Designing an antibody Fv against a WYL domain-containing protein from Pseudomonadota

Target sequence: MWSDEQKFEVVIKVTNVVAEYFQRRDLIVGQVIEKELIDGGLIISSKVSHKNEILPVVQYWLPHLRIISPENLQQELEAKMKKYLGI

Starting Fv, with VH and VL each numbered sequentially: VH: EVQLLESGGGLVQPGGSLRLSCAASGFTINDYTMAWVRQAPGKGLEWVSRIYAGNDYTHYADSVKGRFTISRDNSKNTLYLQMNSLRAEDTAVYYCAGSKRRYDGEFGWVNPRYFDHWGQGTLVTVSS VL: DIQMTQSPSSLSASVGDRVTITCRASQSIRDRLAWYQQKPGKAPKLLIYKASTLHTGVPSRFSGSGSGTEFSLTISGLQPDDFATYYCQQYDYLPFTFGQGTKVEIK

Computed backbone of the complex, before any changes:
Amino acid sequence: MWSDEQKFEVVIKVTNVVAEYFQRRDLIVGQVIEKELIDGGLIISSKVSHKNEILPVVQYWLPHLRIISPENLQQELEAKMKKYLGI
Amino acid sequence: EVQLLESGGGLVQPGGSLRLSCAASGFTINDYTMAWVRQAPGKGLEWVSRIYAGNDYTHYADSVKGRFTISRDNSKNTLYLQMNSLRAEDTAVYYCAGSKRRYDGEFGWVNPRYFDHWGQGTLVTVSS
Amino acid sequence: DIQMTQSPSSLSASVGDRVTITCRASQSIRDRLAWYQQKPGKAPKLLIYKASTLHTGVPSRFSGSGSGTEFSLTISGLQPDDFATYYCQQYDYLPFTFGQGTKVEIK
């Protein structure tokens, strides 16, 4: 009868270079700052229904955002970058 | 016994400068995320600045950015707040505060964002 | 900046009363909320963090609840030592911001 809206969690490492932008406001849909790391970076999370809710933001902030999980999204992003660079 | 002791407050004219100190005893200050929080007379609390444990990454409230500098001297186990271009609205009791870094098994050492150790405060009055 | 609004601004209560103080955030702060107690002439003391977690050594008569934008601090069985001003603090985003305070006075 009804499908539930399926959401999954994306966990992202943010480097210290851009961390304060994310500490000052939401830049990712449903942004949650999980940890403030001793190296000055952040661990943030977001629950999304589709990768297109998150990948454009990660791409905009490259190389300062890295997807920790799910690993297949990071692998997809890396594959796109390799294709662009001819590797 | 873990203690934070502020000093260096006093009366200063607008446009003047003052350096606050916060001596820590009973713990290593470099293991703590440290902050300054101020309270104007008869008013509530206002966060001013923070410095991370183990590193010199700093954050400031917009009202003090460019005028105040937080720093730490690990050899003296002391936190500082250099206050320049002081204004009447900077008049407050200034508290030194902090929380110990925590170990997260997945991500290593992390900085807390709330304050479980506080000094007694030092009064800064900016008046002509 | 995230505005934190406490209510009431003050209240009068008797020893043994149950009192509740509320704190409202201008946007969601998830569970990133701390409560502090401050007595006149003294520094604040941490009571609660993560909205509902009691800090070490805090009496169990203190409890916190809420998430998102609405939070409360409850004191069940008010004691003479509890007459103080209470502040909430959000720590989800910089700048960290405090509520204006709630003064709890003896009746």

All structures here are computed, and every gain, loss or preservation of binding is a prediction rather than a measurement.

Candidate 1. VL D92, in CDR-L3, only grazes the target's I33. What happens when VL D92R reverses its charge? Result: The replacement is predicted to impair binding severely. No reliable pose emerges, and the faint original contact does not explain so large a loss. The starting design remains the current lead.

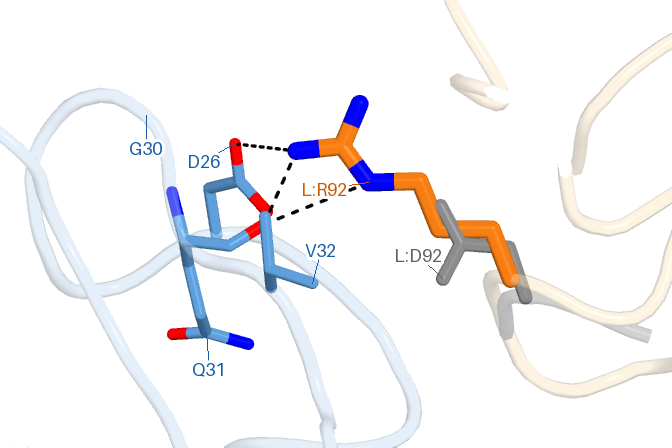
VL D92R near target D26, Q31 and V32, with the old side chain gray, the new one orange and target residues blue, as in all close-ups. In every panel, a dashed line is a polar contact in that particular model; a bond that most other predictions lack is treated as absent in the text.

Candidate 2. VL Y93 lies against the target loop residues R25 and D26 and hydrogen-bonds to D26. How does VL Y93A fare? Result: A large drop in affinity is expected, and the complex cannot be modelled with confidence. Alanine is probably too short to reach this loop, and it has no polar side chain to offer D26.

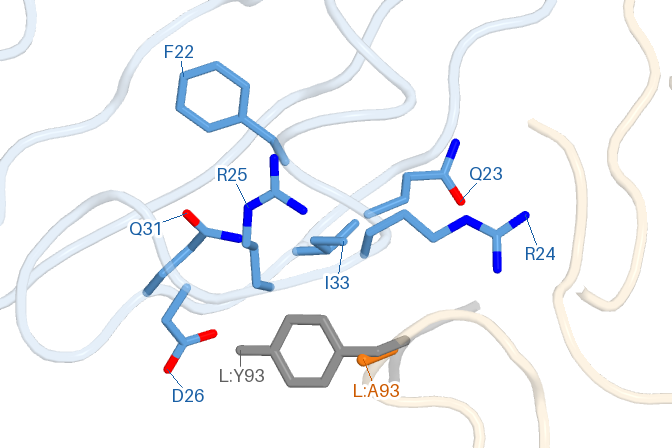
VL Y93A beside the target stretch from F22 to D26.

Candidate 3. In CDR-H3, VH W109 packs against target I38 and shares a backbone hydrogen bond with it. VH R113 touches target I33 and E36, bonding to the backbone of the first and forming a salt bridge with the second. VL H55, in CDR-L2, has no lasting contact. What do VH W109G, VH R113L and VL H55Q do together? Result: They are predicted to impair binding greatly, leaving no dependable pose. Losing the ring or the charge could be responsible, but their effects cannot be separated here.

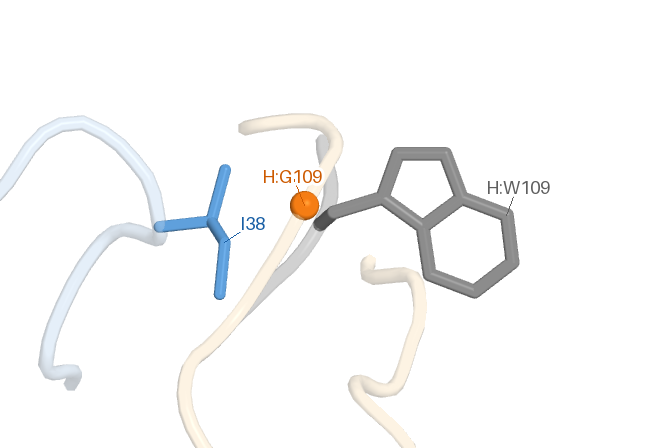
VH W109G next to target I38.

Candidate 4. What about VH W109A alone, at that same contact with target I38? Result: Affinity is expected to fall sharply, again without a trustworthy pose. Alanine can still make a backbone hydrogen bond, so the large indole ring probably matters, either by covering I38 or by holding CDR-H3 in shape.

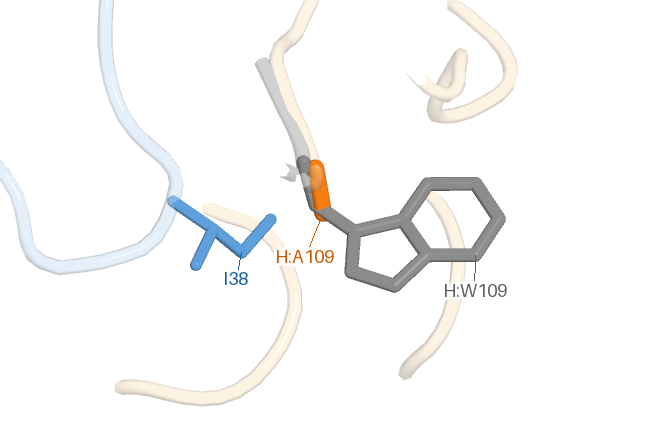
VH W109A with target I38.

Candidate 5. VH D104, in CDR-H3, forms a salt bridge with K35 on a target strand. What follows from VH D104Q? Result: This replacement is predicted to impair binding heavily, and no convincing complex is found. Glutamine is polar but neutral, which suggests that K35 needs a negatively charged partner.

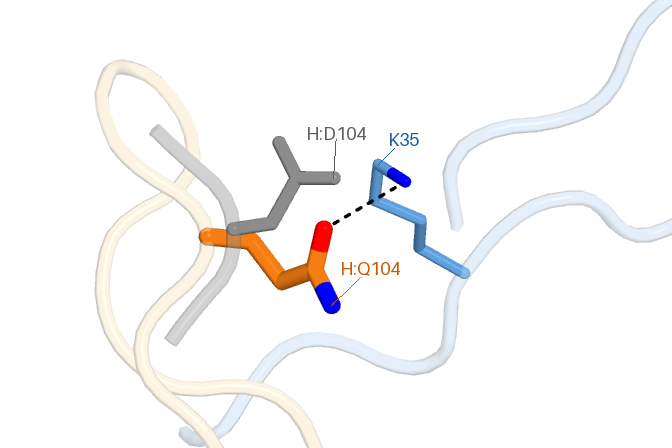
VH D104Q and target K35.

Candidate 6. How does VL Y93R change the site where tyrosine meets target R25 and D26? Result: It is predicted to improve binding and becomes the current lead. Arginine packs against target R24 and forms a salt bridge with D26, while VL D92 now sits near the like-charged D26. A long polar side chain seems to suit this loop, though the gain need not come from the charge itself.

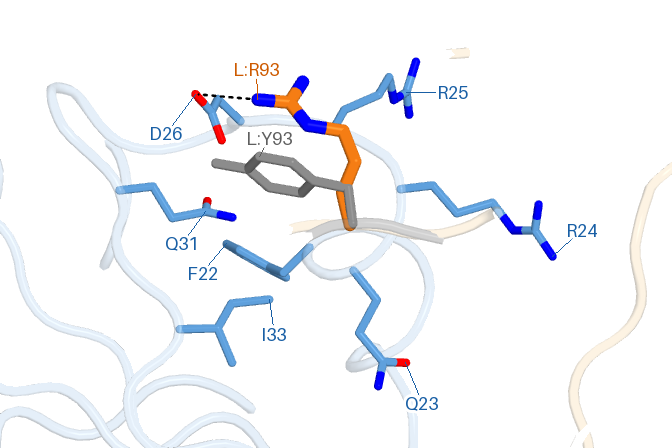
VL Y93R shown with target Q23, R24, R25 and D26.

Candidate 7. VL L94, in CDR-L3, rests on the target's helical Q23 and R24 and makes a backbone hydrogen bond with Q23. What does VL L94K do? Result: It is expected to reduce affinity greatly. Lysine trades those contacts for a salt bridge to target E36, and VL R30 gains one to E34. Meanwhile VH Y52 leaves target G40 and VH Y57 leaves N16. The new charge apparently pulls the Fv into a poorer fit.

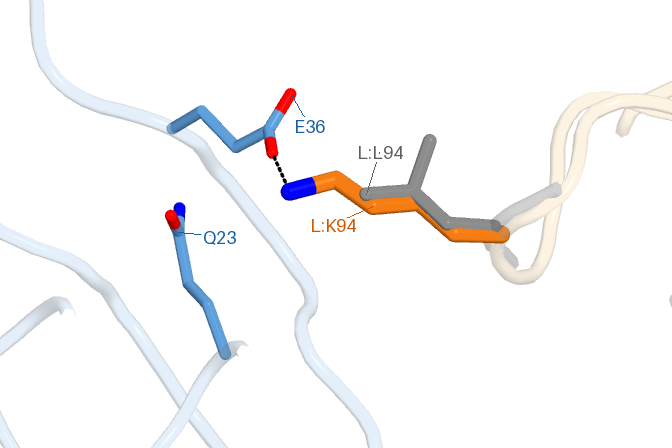
VL L94K with target Q23 and E36, the old binder laid onto the new pose.

Candidate 8. VH H59, in CDR-H2, touches target E20 and hydrogen-bonds to Q23. VH W109 covers target I38, and VH R113 lies against I33 and E36. What is the effect of combining VH H59N, VH W109I and VH R113K? Result: Much weaker binding is predicted, with no reliable pose. The loss fits the earlier sensitivity of VH W109, but any of these replacements could contribute.

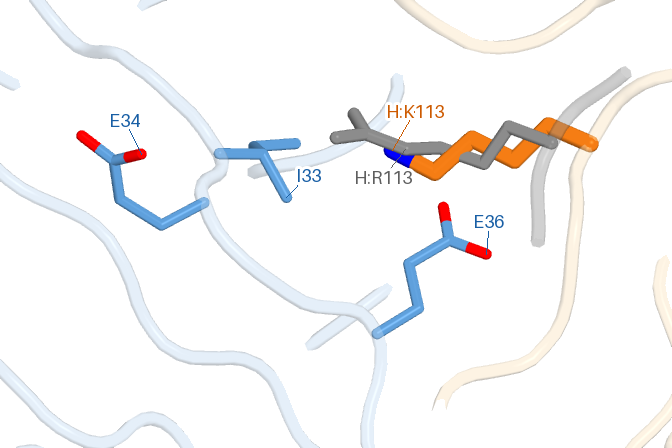
VH R113K near target I33, E34 and E36.

Candidate 9. VH N111, in CDR-H3, pairs its backbone with that of target E36 and also hydrogen-bonds to the backbone of L37. How does VH N111T compare? Result: It is expected to enhance affinity and joins VL Y93R in the current lead. Threonine gives up the L37 bond but keeps the backbone pairing and packs against E36, as VH V110 now does too. VH R113 lets go of target I33 and bonds to Q23, which VH H59 releases. A compact, beta-branched side chain probably fits well along this target strand.

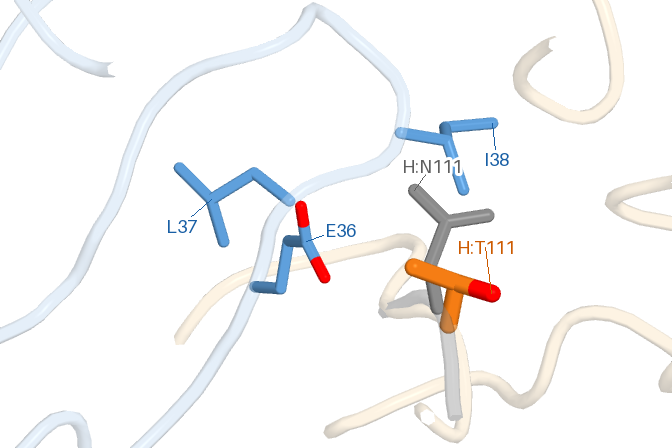
VH N111T alongside target E36, L37 and I38.

Candidate 10. VH R113 now hydrogen-bonds to target Q23 and lies against E36, forming a salt bridge with it. What does VH R113H bring? Result: A steep loss of affinity is expected, and no pose can be trusted. Histidine is shorter and mostly uncharged, so it probably cannot link Q23 and E36 as arginine does.

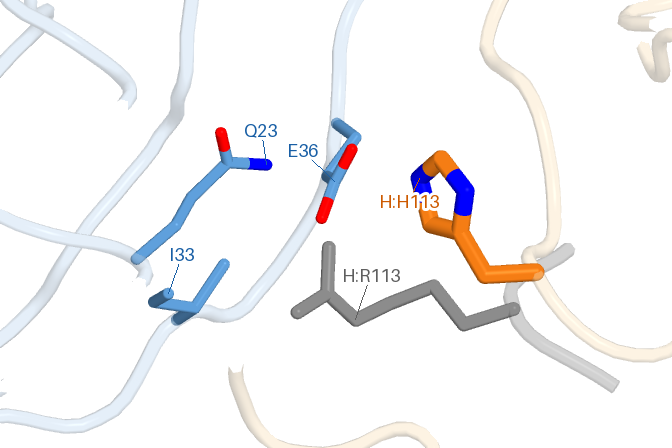
VH R113H with target Q23, I33 and E36.

Candidate 11. VH T111 packs against target E36 and pairs with its backbone. What happens with VH T111Y? Result: The replacement is predicted to impair binding substantially. The backbone bond survives, but the ring packs on target I38 instead. VH R101 loses I38 and VH Y57 loses D39, while VH R50 gains a bond to Q23 and VH R113 regains I33. The bulky ring likely crowds its neighbors out of place.

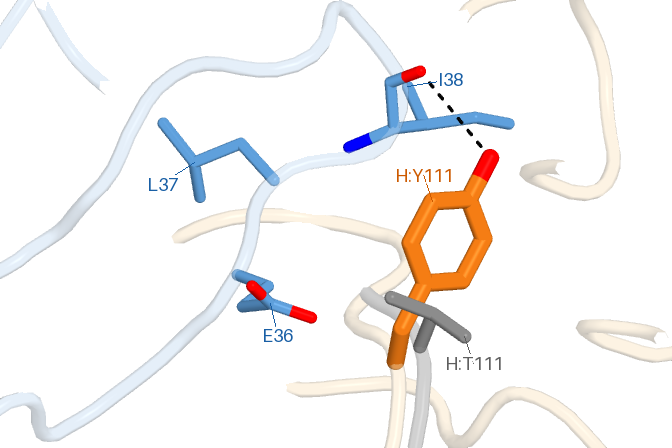
VH T111Y beside target E36, L37 and I38.

Candidate 12. VL R93 forms a salt bridge with target D26. How does the neutral VL R93Q fare? Result: Binding is predicted to stay about the same, and the current lead keeps arginine. Glutamine merely brushes the target from Q23 to D26, and VH D104 gains packing against K35. The D26 salt bridge therefore seems dispensable when a sizeable polar side chain remains.

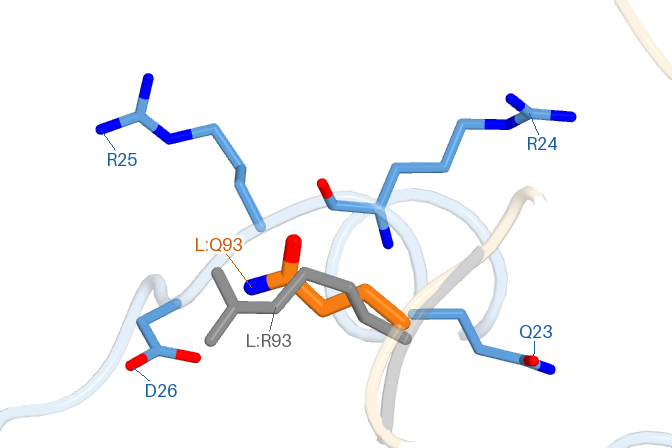
VL R93Q facing target Q23, R24, R25 and D26.

Candidate 13. VH Y52, in CDR-H2, hydrogen-bonds to target Q23 and E36 and packs against E36 and G40. VL R32, in CDR-L1, bonds to the backbone of target I33 and forms a salt bridge with E34. VL L94 rests on Q23 and R24. What comes of VH Y52R, VL R32K and VL L94I? Result: Together they are expected to reduce affinity. VH R52 forms a salt bridge with E36 and reaches I38 but drops the Q23 bond. VL K32 holds E34 but not I33, and VL I94 adds a contact with E20. Elsewhere, VH Y60 loses its backbone bond to R24 amid other shifts. Lost hydrogen bonds may outweigh the gains, though no single replacement can be blamed.

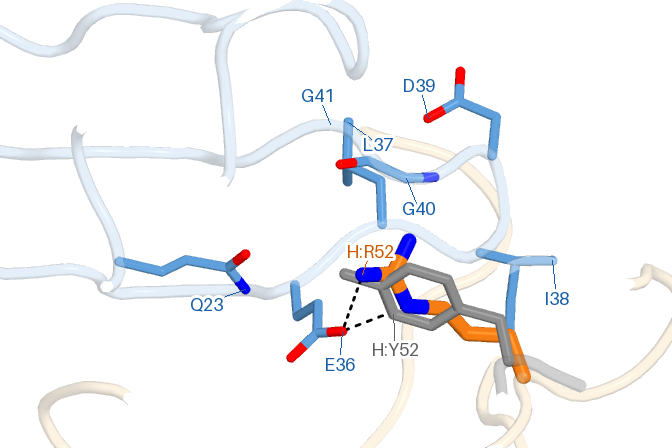
VH Y52R with target Q23 and the stretch from E36 to G41.

Candidate 14. VH Y57, in CDR-H2, hydrogen-bonds to target N16 and packs against N16, D39 and G40. What does removing its hydroxyl through VH Y57F do? Result: Affinity is expected to be essentially unchanged, and the current lead keeps tyrosine. Phenylalanine only skims N16, which suggests that these contacts contribute little.

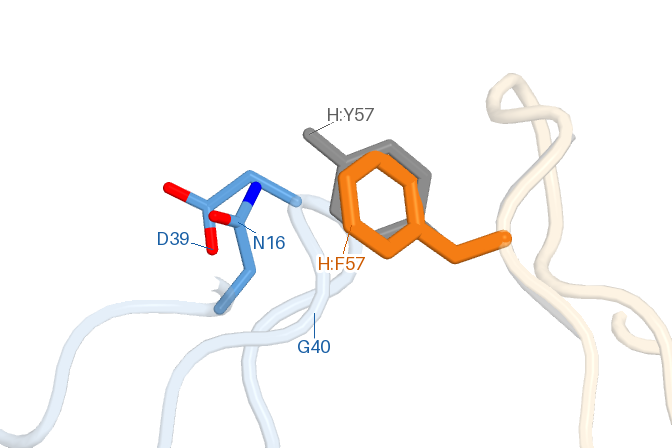
VH Y57F near target N16, D39 and G40.

Candidate 15. VH N55, in CDR-H2, hydrogen-bonds to the backbone of target I38. VH R113 links Q23 and E36, and VL R32 holds I33 and E34. How do VH N55R, VH R113K and VL R32S perform together? Result: They are predicted to impair binding severely. VH R55 lies against target D39, VH K113 touches E36 without a salt bridge, and VL S32 has no stable contact. VH Y52 also slips from E36 toward I38. Losing the charge pairs with E34 and E36 is a plausible cause, although neither is tested alone here.

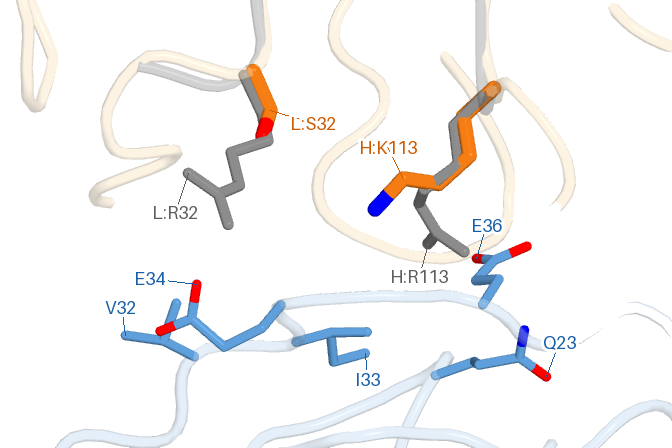
VH R113K and VL R32S with target Q23, I33, E34 and E36.

Candidate 16. What if VL R93E places an acid where arginine pairs with target D26? Result: Reduced affinity is expected. Glutamate sits close to D26, and since neutral glutamine is tolerated, repulsion between the like charges is the likely reason.

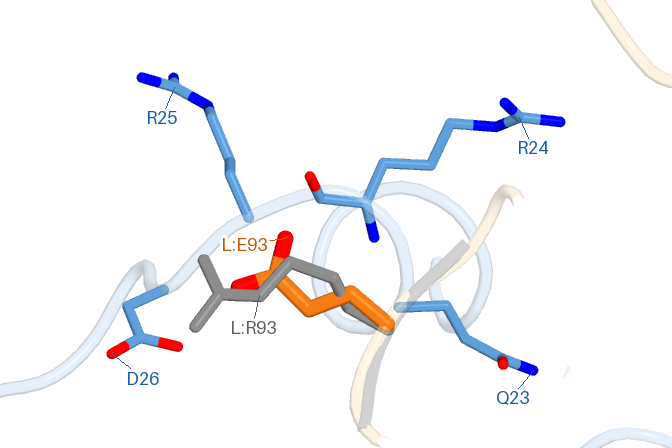
VL R93E opposite target R24, R25 and D26.

Candidate 17. What is the effect of VH R113G, which removes the side chain linking target Q23 and E36? Result: Binding is predicted to suffer greatly. Glycine scarcely reaches E36, and VH Y52 also loses its packing there, moving onto I38. VH H59 picks up Q23, apparently without compensating. As with histidine, the loss points to a need for arginine's reach and charge.

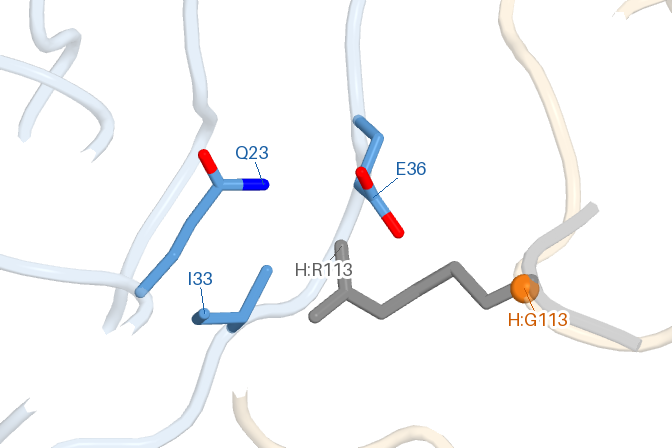
VH R113G near target Q23, I33 and E36.

Candidate 18. VH Y52 contacts target Q23, E36 and G40, VL R93 pairs with D26, and VL L94 rests on Q23 and R24. What results from VH Y52L, VL R93Y and VL L94I? Result: The combination is predicted to improve binding and becomes the current lead. VH L52 trades tyrosine's contacts for packing on I38. The restored VL Y93 again lies against R25 and D26 and bonds to D26, while VL I94 keeps only the Q23 contacts. VH Y57 now bonds to the backbone of N16, VH H59 loses E20, and VH Y60 loses R24. Nonpolar packing on I38 may help, but the credit belongs to the set.

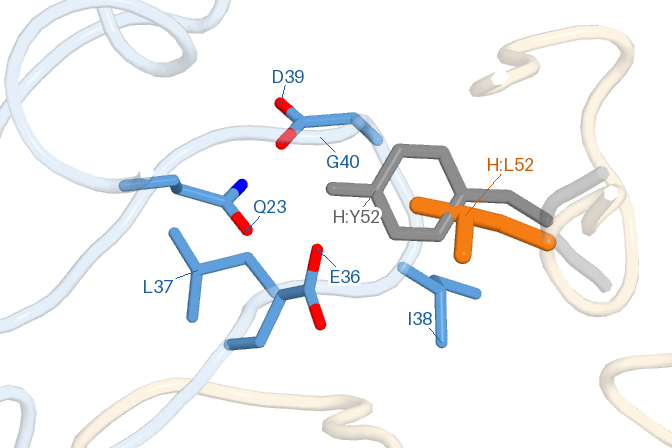
VH Y52L with target Q23, E36, I38 and G40.

Candidate 18 is the best design overall and is predicted to bind far better than the starting Fv, with a confidently modelled interface. It carries VH Y52L, VH N111T and VL L94I, with VL position 93 back at tyrosine.

Final sequence: VH: EVQLLESGGGLVQPGGSLRLSCAASGFTINDYTMAWVRQAPGKGLEWVSRILAGNDYTHYADSVKGRFTISRDNSKNTLYLQMNSLRAEDTAVYYCAGSKRRYDGEFGWVTPRYFDHWGQGTLVTVSS VL: DIQMTQSPSSLSASVGDRVTITCRASQSIRDRLAWYQQKPGKAPKLLIYKASTLHTGVPSRFSGSGSGTEFSLTISGLQPDDFATYYCQQYDYIPFTFGQGTKVEIK

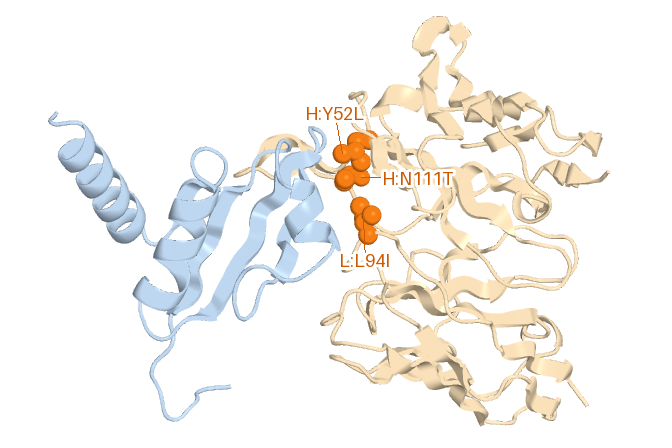
The whole final complex, with the target pale blue, the binder pale orange and side chains that differ from the start as orange spheres.

The predictions favor a binder that grips the target from E34 to I38 with matched charges and backbone hydrogen bonds. They support an acid at VH 104 for K35, arginine at VH 113 for E36 and Q23, and tryptophan at VH 109 against I38. At VH 111, compact threonine is preferred to asparagine or bulky tyrosine. VL R32 pairing with E34 and VH L52 packing on I38 belong to the best design, though these positions change only in combinations.

Along the target's Q23 to D26, the predictions favor a branched, nonpolar side chain at VL 94 and tyrosine, arginine or glutamine at VL 93. They argue against alanine or glutamate at VL 93, arginine at VL 92 and lysine at VL 94. The hydroxyl of VH Y57 appears optional. Above all, they discourage trimming VH W109 or VH R113, neutralizing VH D104, or adding a salt bridge at the expense of the surrounding fit.